# Mutations in an antibody Fv directed at an AbrB family regulator

The target was an AbrB family transcriptional regulator from Lactobacillaceae: MKKVEFNEIDTNKFDVYVDEDRYGTLEFDKEQNCWVLWPDSIDDGISYFDDLQETKETITDELND

The starting Fv, numbered sequentially along its heavy (H:) and light (L:) chains, was: VH: EVKLDETGGGLVQPGRPMKLSCVASGFILRRHHFNWVRQSPEKGLEWVAQIGNKYMNYETYYSDSVKGRFTISRDDSKSSVYLQMNNLRVEDMGIYYCTGGAFVFGYWGQGTSVTVSS VL: DVVMTQTPLSLPVSLGDQASISCRSSQSLVDSSGYTYLRWYLQKPGQSPKVLIYKVSNRASGVPDRFSGSGSGTDFTLKISRVEAEDLGVYFCSQSSHGLPTFGGGTKLEIK

All structures were computed rather than measured, and each outcome reflects how a structure prediction model rated the interface.

(1) The first design combined H:H33F in CDR-H1 with L:S97Y in CDR-L3 and was a far better predicted binder than the start. H:His33 had hydrogen-bonded to the target's Gln32, whereas phenylalanine lay against target Ser47. Neither residue at L:97 made a stable contact, and the two effects could not be separated. This design became the parent.

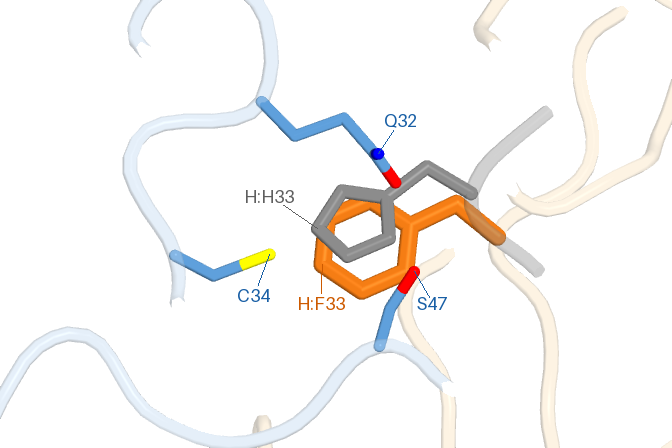
H:H33F near target Gln32, Cys34 and Ser47, with the old side chain gray, the new one orange and target residues blue. These views use one predicted model apiece and draw its polar contacts as dashes; the description keeps to bonds found in a majority of the models.

(2) L:D31N in CDR-L1 left the design far less likely to bind, by the model. The aspartate had formed a salt bridge with target Lys30, and the variant could not be placed reliably. Since asparagine is similar in size but neutral, the charge probably mattered in this parent.

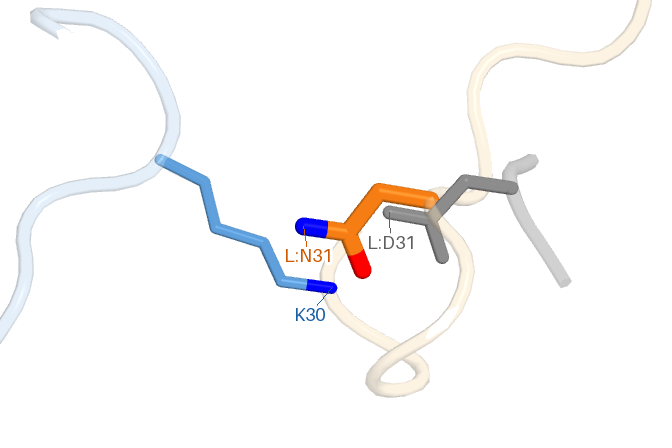
L:D31N beside target Lys30, with the variant overlaid on the parent's pose.

(3) With H:K54R and H:Y55H in CDR-H2 and L:S33F in CDR-L1, the design greatly underperformed in silico. H:Lys54 had only grazed the target, but H:Tyr55 had packed against target Tyr48, Phe49 and Thr58 and hydrogen-bonded to Glu62, while L:Ser33 had bonded to target Lys30. No dependable pose emerged; losing either hydroxyl or the larger ring may have contributed.

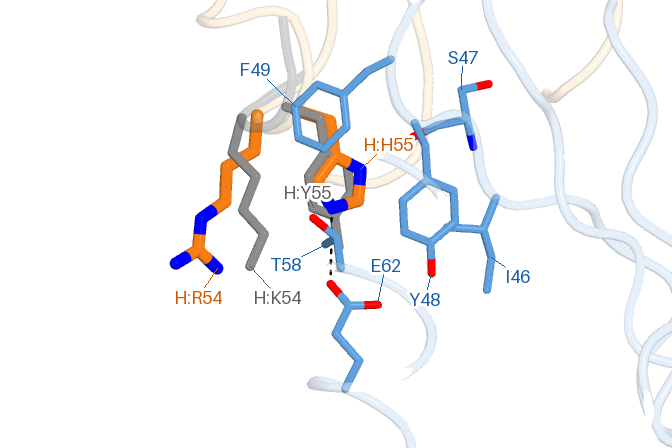
H:Y55H and H:K54R near target Tyr48, Phe49, Thr58 and Glu62.

(4) H:G52R in CDR-H2 gave a far better predicted binder and was carried forward. Glycine had made no lasting contact, whereas arginine hydrogen-bonded to the backbone of target Gln32. H:Phe33 also gained packing against target Gln32 and Cys34, and H:Met56 against target Phe49, suggesting that the long donor side chain helped seat both loops.

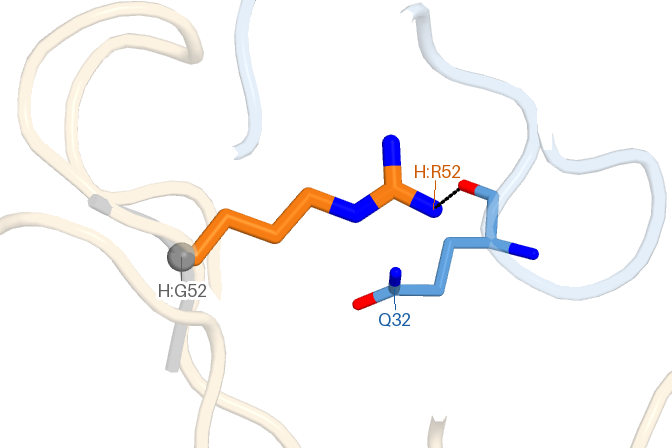
H:G52R beside target Gln32.

(5) The CDR-H3 pair H:A102G and H:V104S underperformed the parent by a wide margin in silico. Alanine had rested on target Trp38 and Gly45 and bonded through its backbone to target Gln32, against which valine had packed. Both replacements hardly reached the target, so the loop probably benefited from nonpolar bulk at one or both positions.

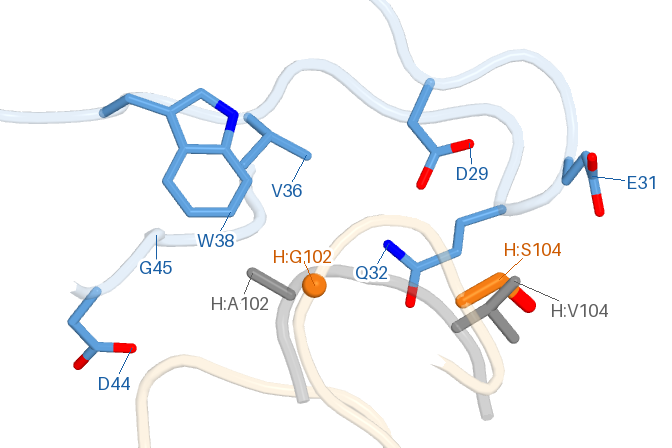
H:A102G and H:V104S near target Glu31, Gln32, Trp38 and Gly45.

(6) Combining H:H32A in CDR-H1, L:R39Y in CDR-L1 and L:S96D in CDR-L3 produced a much poorer predicted binder. H:His32 had hydrogen-bonded to target Asp44, while L:Arg39 and L:Ser96 had held target Glu31 by a salt bridge and a hydrogen bond. The new pose was uncertain, but removing a positive charge and adding a negative one plausibly repelled that glutamate.

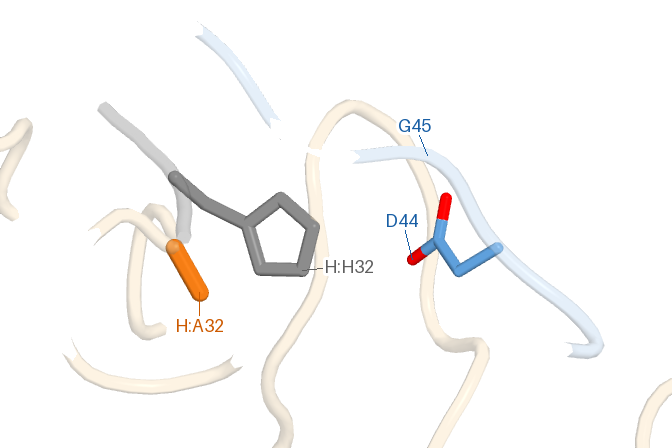
H:H32A near target Asp44 and Gly45.

(7) A design carrying H:R31V in CDR-H1, H:G106Q in CDR-H3 and L:S33D in CDR-L1 outperformed the parent in silico and replaced it. Valine gave up arginine's salt bridge to target Asp44 but kept the packing on Ile46 and the backbone bond to Ser47. L:Asp33 turned a hydrogen bond with target Lys30 into a salt bridge, a plausible but unisolated source of the gain. Position H:106 still made no stable contact.

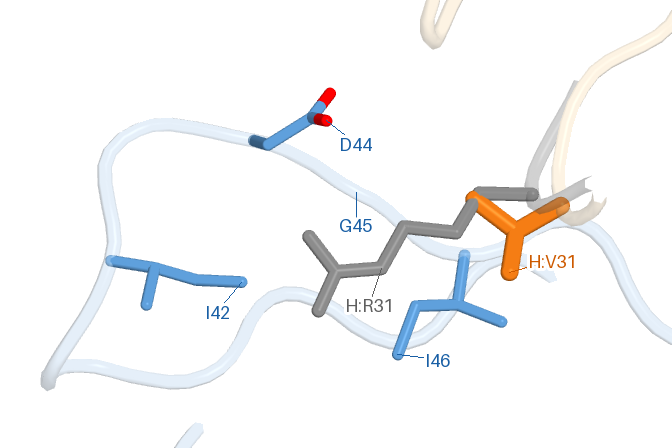
H:R31V near target Asp44, Gly45 and Ile46.

(8) By the model, H:Y55D in CDR-H2 with L:Y37R in CDR-L1 made binding far less likely. The heavy-chain tyrosine had covered target Tyr48 and Phe49, and the light-chain tyrosine target Lys30 and Glu31. No reliable pose was found. Besides removing two rings, the mutations may have brought like charges near target Glu62 and Lys30.

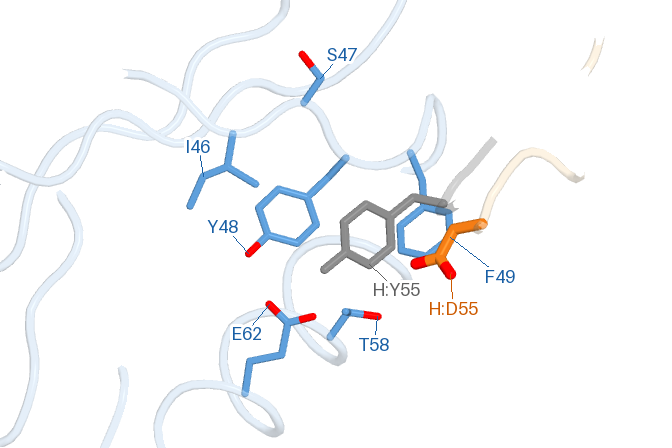
H:Y55D overlaid on the parent's pose, near target Tyr48, Phe49 and Glu62.

(9) H:N53R in CDR-H2 and L:Y37F in CDR-L1 yielded a far poorer predicted binder. Arginine kept asparagine's bond to the target's Ser47 backbone and added a salt bridge to Glu62, while phenylalanine preserved tyrosine's packing. However, H:Arg52 and H:Phe33 lost their contacts with target Gln32, which perhaps outweighed the new ion pair.

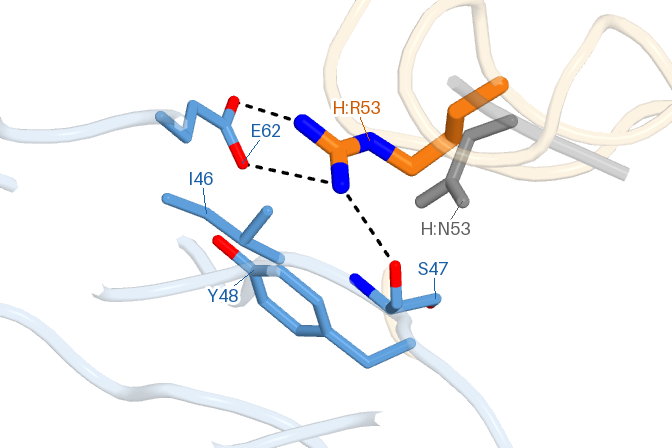
H:N53R near target Ser47 and Glu62, with the parent overlaid on the new pose.

(10) Two CDR-H2 mutations, H:R52K and H:Y55V, together underperformed in silico. Lysine did not reproduce arginine's bond to the target's Gln32 backbone. Valine still packed against target Tyr48 and Phe49 but lost Thr58 and Glu62. Shorter reach at either position could explain the decline.

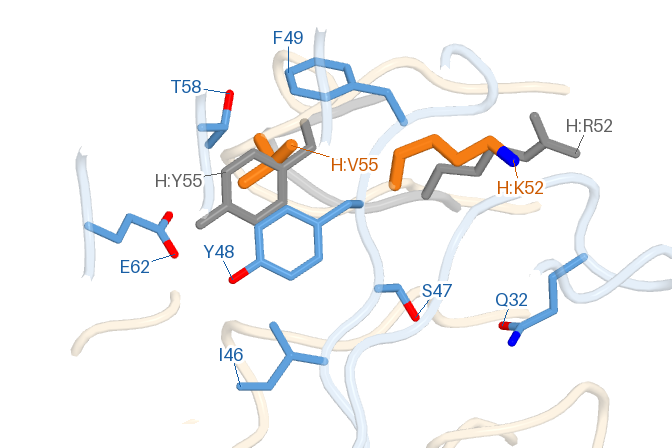
H:Y55V and H:R52K near target Gln32, Tyr48, Phe49 and Glu62.

(11) With H:V31L and H:F33H in CDR-H1, the design was about as likely to bind as the parent, by the model, and was not retained. Leucine kept valine's contacts, and histidine packed against target Gln32 and Ser47, losing only Cys34. Either ring therefore seemed adequate in this background.

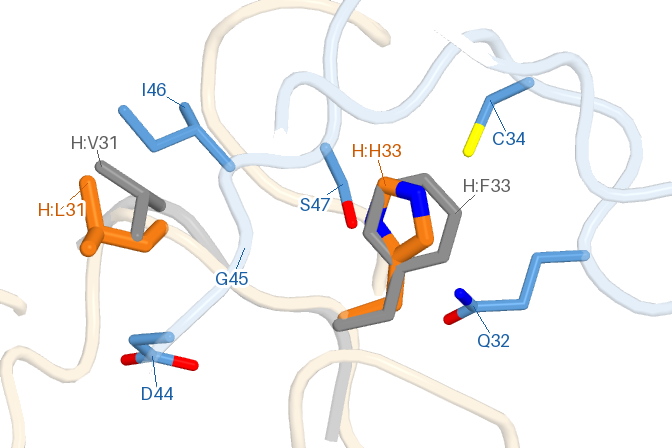
H:V31L and H:F33H near target Gln32, Cys34, Ile46 and Ser47.

(12) Pairing H:R52G in CDR-H2 with L:S96D in CDR-L3 gave a much poorer predicted binder. Glycine forfeited the bond to target Gln32, and H:Met56 came away from target Phe49, reversing gains from design 4. Aspartate only brushed target Glu31, where serine had packed, possibly because the two acids repelled each other.

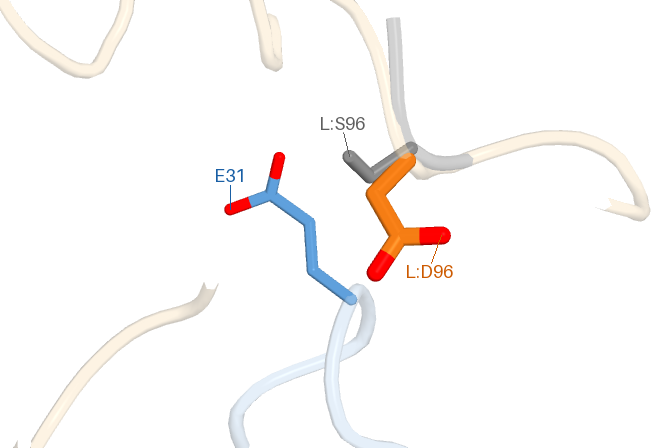
L:S96D beside target Glu31.

(13) The combination of H:N53A in CDR-H2, L:Y37H in CDR-L1 and L:Y97P in CDR-L3 greatly underperformed in silico. It removed the amide bonded to target Ser47 and shrank the ring lying against target Lys30 and Glu31. L:Tyr97 had scarcely touched the target, though proline might have distorted its loop. Without a trustworthy pose, the cause remained unresolved.

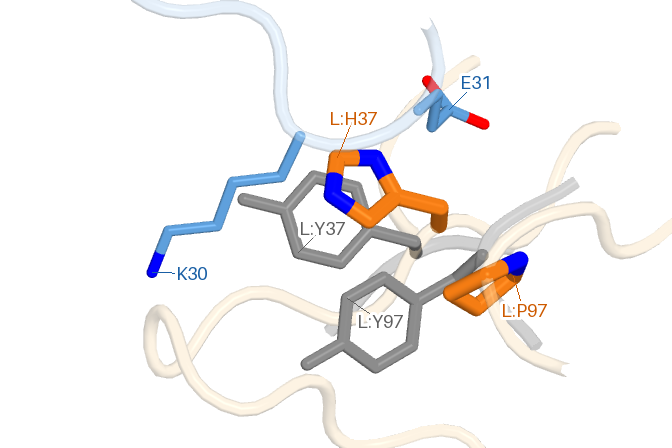
L:Y37H and L:Y97P overlaid on the parent's pose, near target Lys30 and Glu31.

(14) H:F103Y in CDR-H3 with L:D31G in CDR-L1 roughly matched the parent in silico and was not adopted. Either ring at H:103 only skimmed the target. Glycine lost the salt bridge to target Lys30, but L:Ser32 and L:Asp33 gained contacts with that lysine. L:Asp33, absent in design 2, may have made the loss tolerable here.

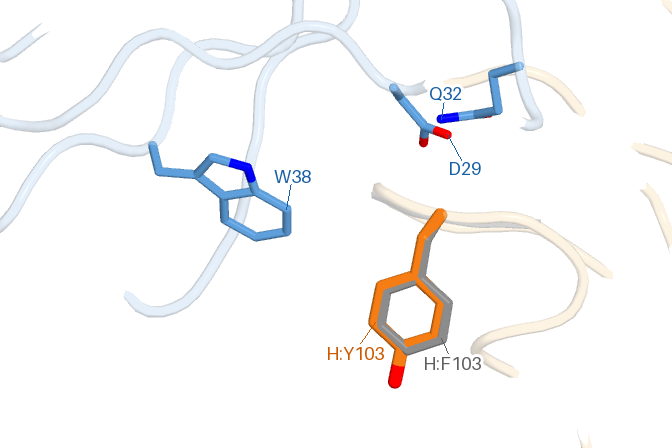
H:F103Y near target Asp29, Gln32 and Trp38.

(15) Alone, H:F103Y gave neither a better nor a poorer predicted binder, and the parent stood. Tyrosine, like phenylalanine, made only glancing contact with target Asp29, Gln32 and Trp38. This implied that L:D31G had also been nearly neutral in the preceding design.

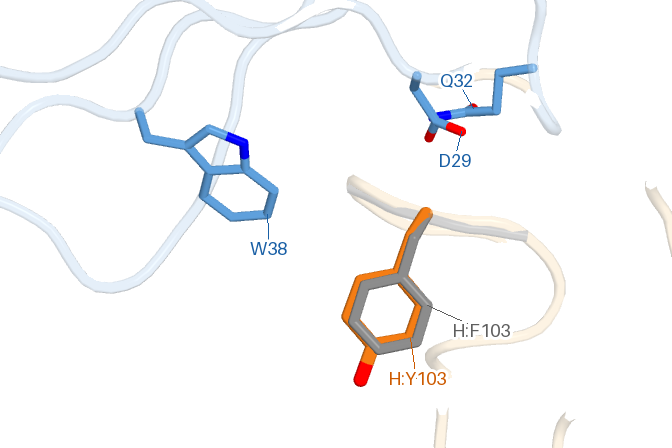
The single mutation H:F103Y near target Asp29, Gln32 and Trp38.

(16) Introducing H:A102D in CDR-H3 and L:D31T in CDR-L1 made the design far less likely to bind, by the model. Aspartate stayed against target Trp38 but lost alanine's backbone bond to target Gln32 and approached the like-charged Asp44. H:Arg52 also lost its bond, and threonine did not engage target Lys30. Because glycine had been tolerated at L:31, H:A102D was the likelier cause.

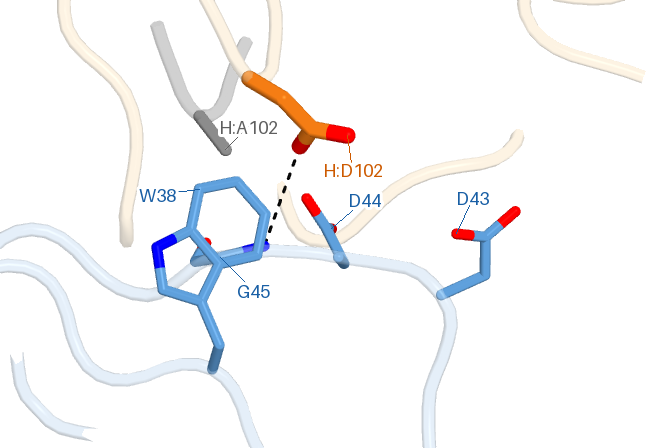
H:A102D near target Trp38, Asp43, Asp44 and Gly45.

Design 7 was the best overall and a far better predicted binder than the start. It carried H:R31V, H:H33F, H:G52R, H:G106Q, L:S33D and L:S97Y: VH: EVKLDETGGGLVQPGRPMKLSCVASGFILRVHFFNWVRQSPEKGLEWVAQIRNKYMNYETYYSDSVKGRFTISRDDSKSSVYLQMNNLRVEDMGIYYCTGGAFVFQYWGQGTSVTVSS VL: DVVMTQTPLSLPVSLGDQASISCRSSQSLVDSDGYTYLRWYLQKPGQSPKVLIYKVSNRASGVPDRFSGSGSGTDFTLKISRVEAEDLGVYFCSQSYHGLPTFGGGTKLEIK

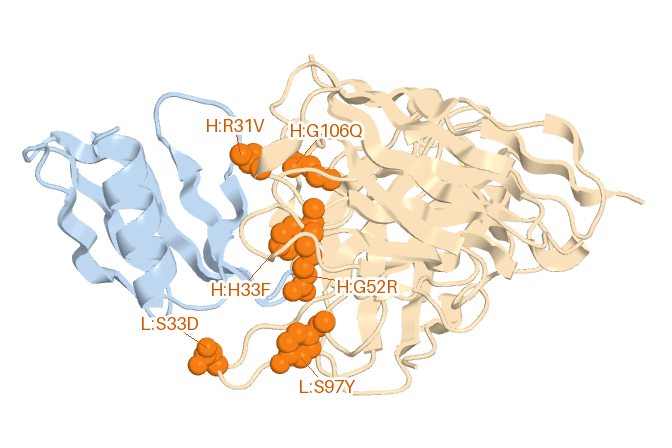
The final complex, with the target pale blue, the binder pale orange and side chains differing from the start as orange spheres.

The predictions favored a heavy chain that hydrogen-bonded to the target's backbone, through H:Arg52 to Gln32 and through H:Asn53 and the H:31 main chain to Ser47. Arginine at H:52 was the only improvement isolated by a single mutation. They also favored tyrosine at H:55, spanning target Tyr48, Phe49 and Glu62, and compact nonpolar residues at H:102 and H:104 against target Trp38 and Gln32. In the light chain, they favored an acid at L:31 or L:33 for target Lys30, with L:Tyr37, L:Arg39 and L:Ser96 around target Glu31.

The model tolerated valine or leucine at H:31, phenylalanine or histidine at H:33, and phenylalanine or tyrosine at H:103. Judged mostly from combined mutations, the changes to avoid were acids near target Glu31, Asp44 or Glu62, shorter side chains at H:52 or H:55, and leaving target Lys30 without an acidic partner.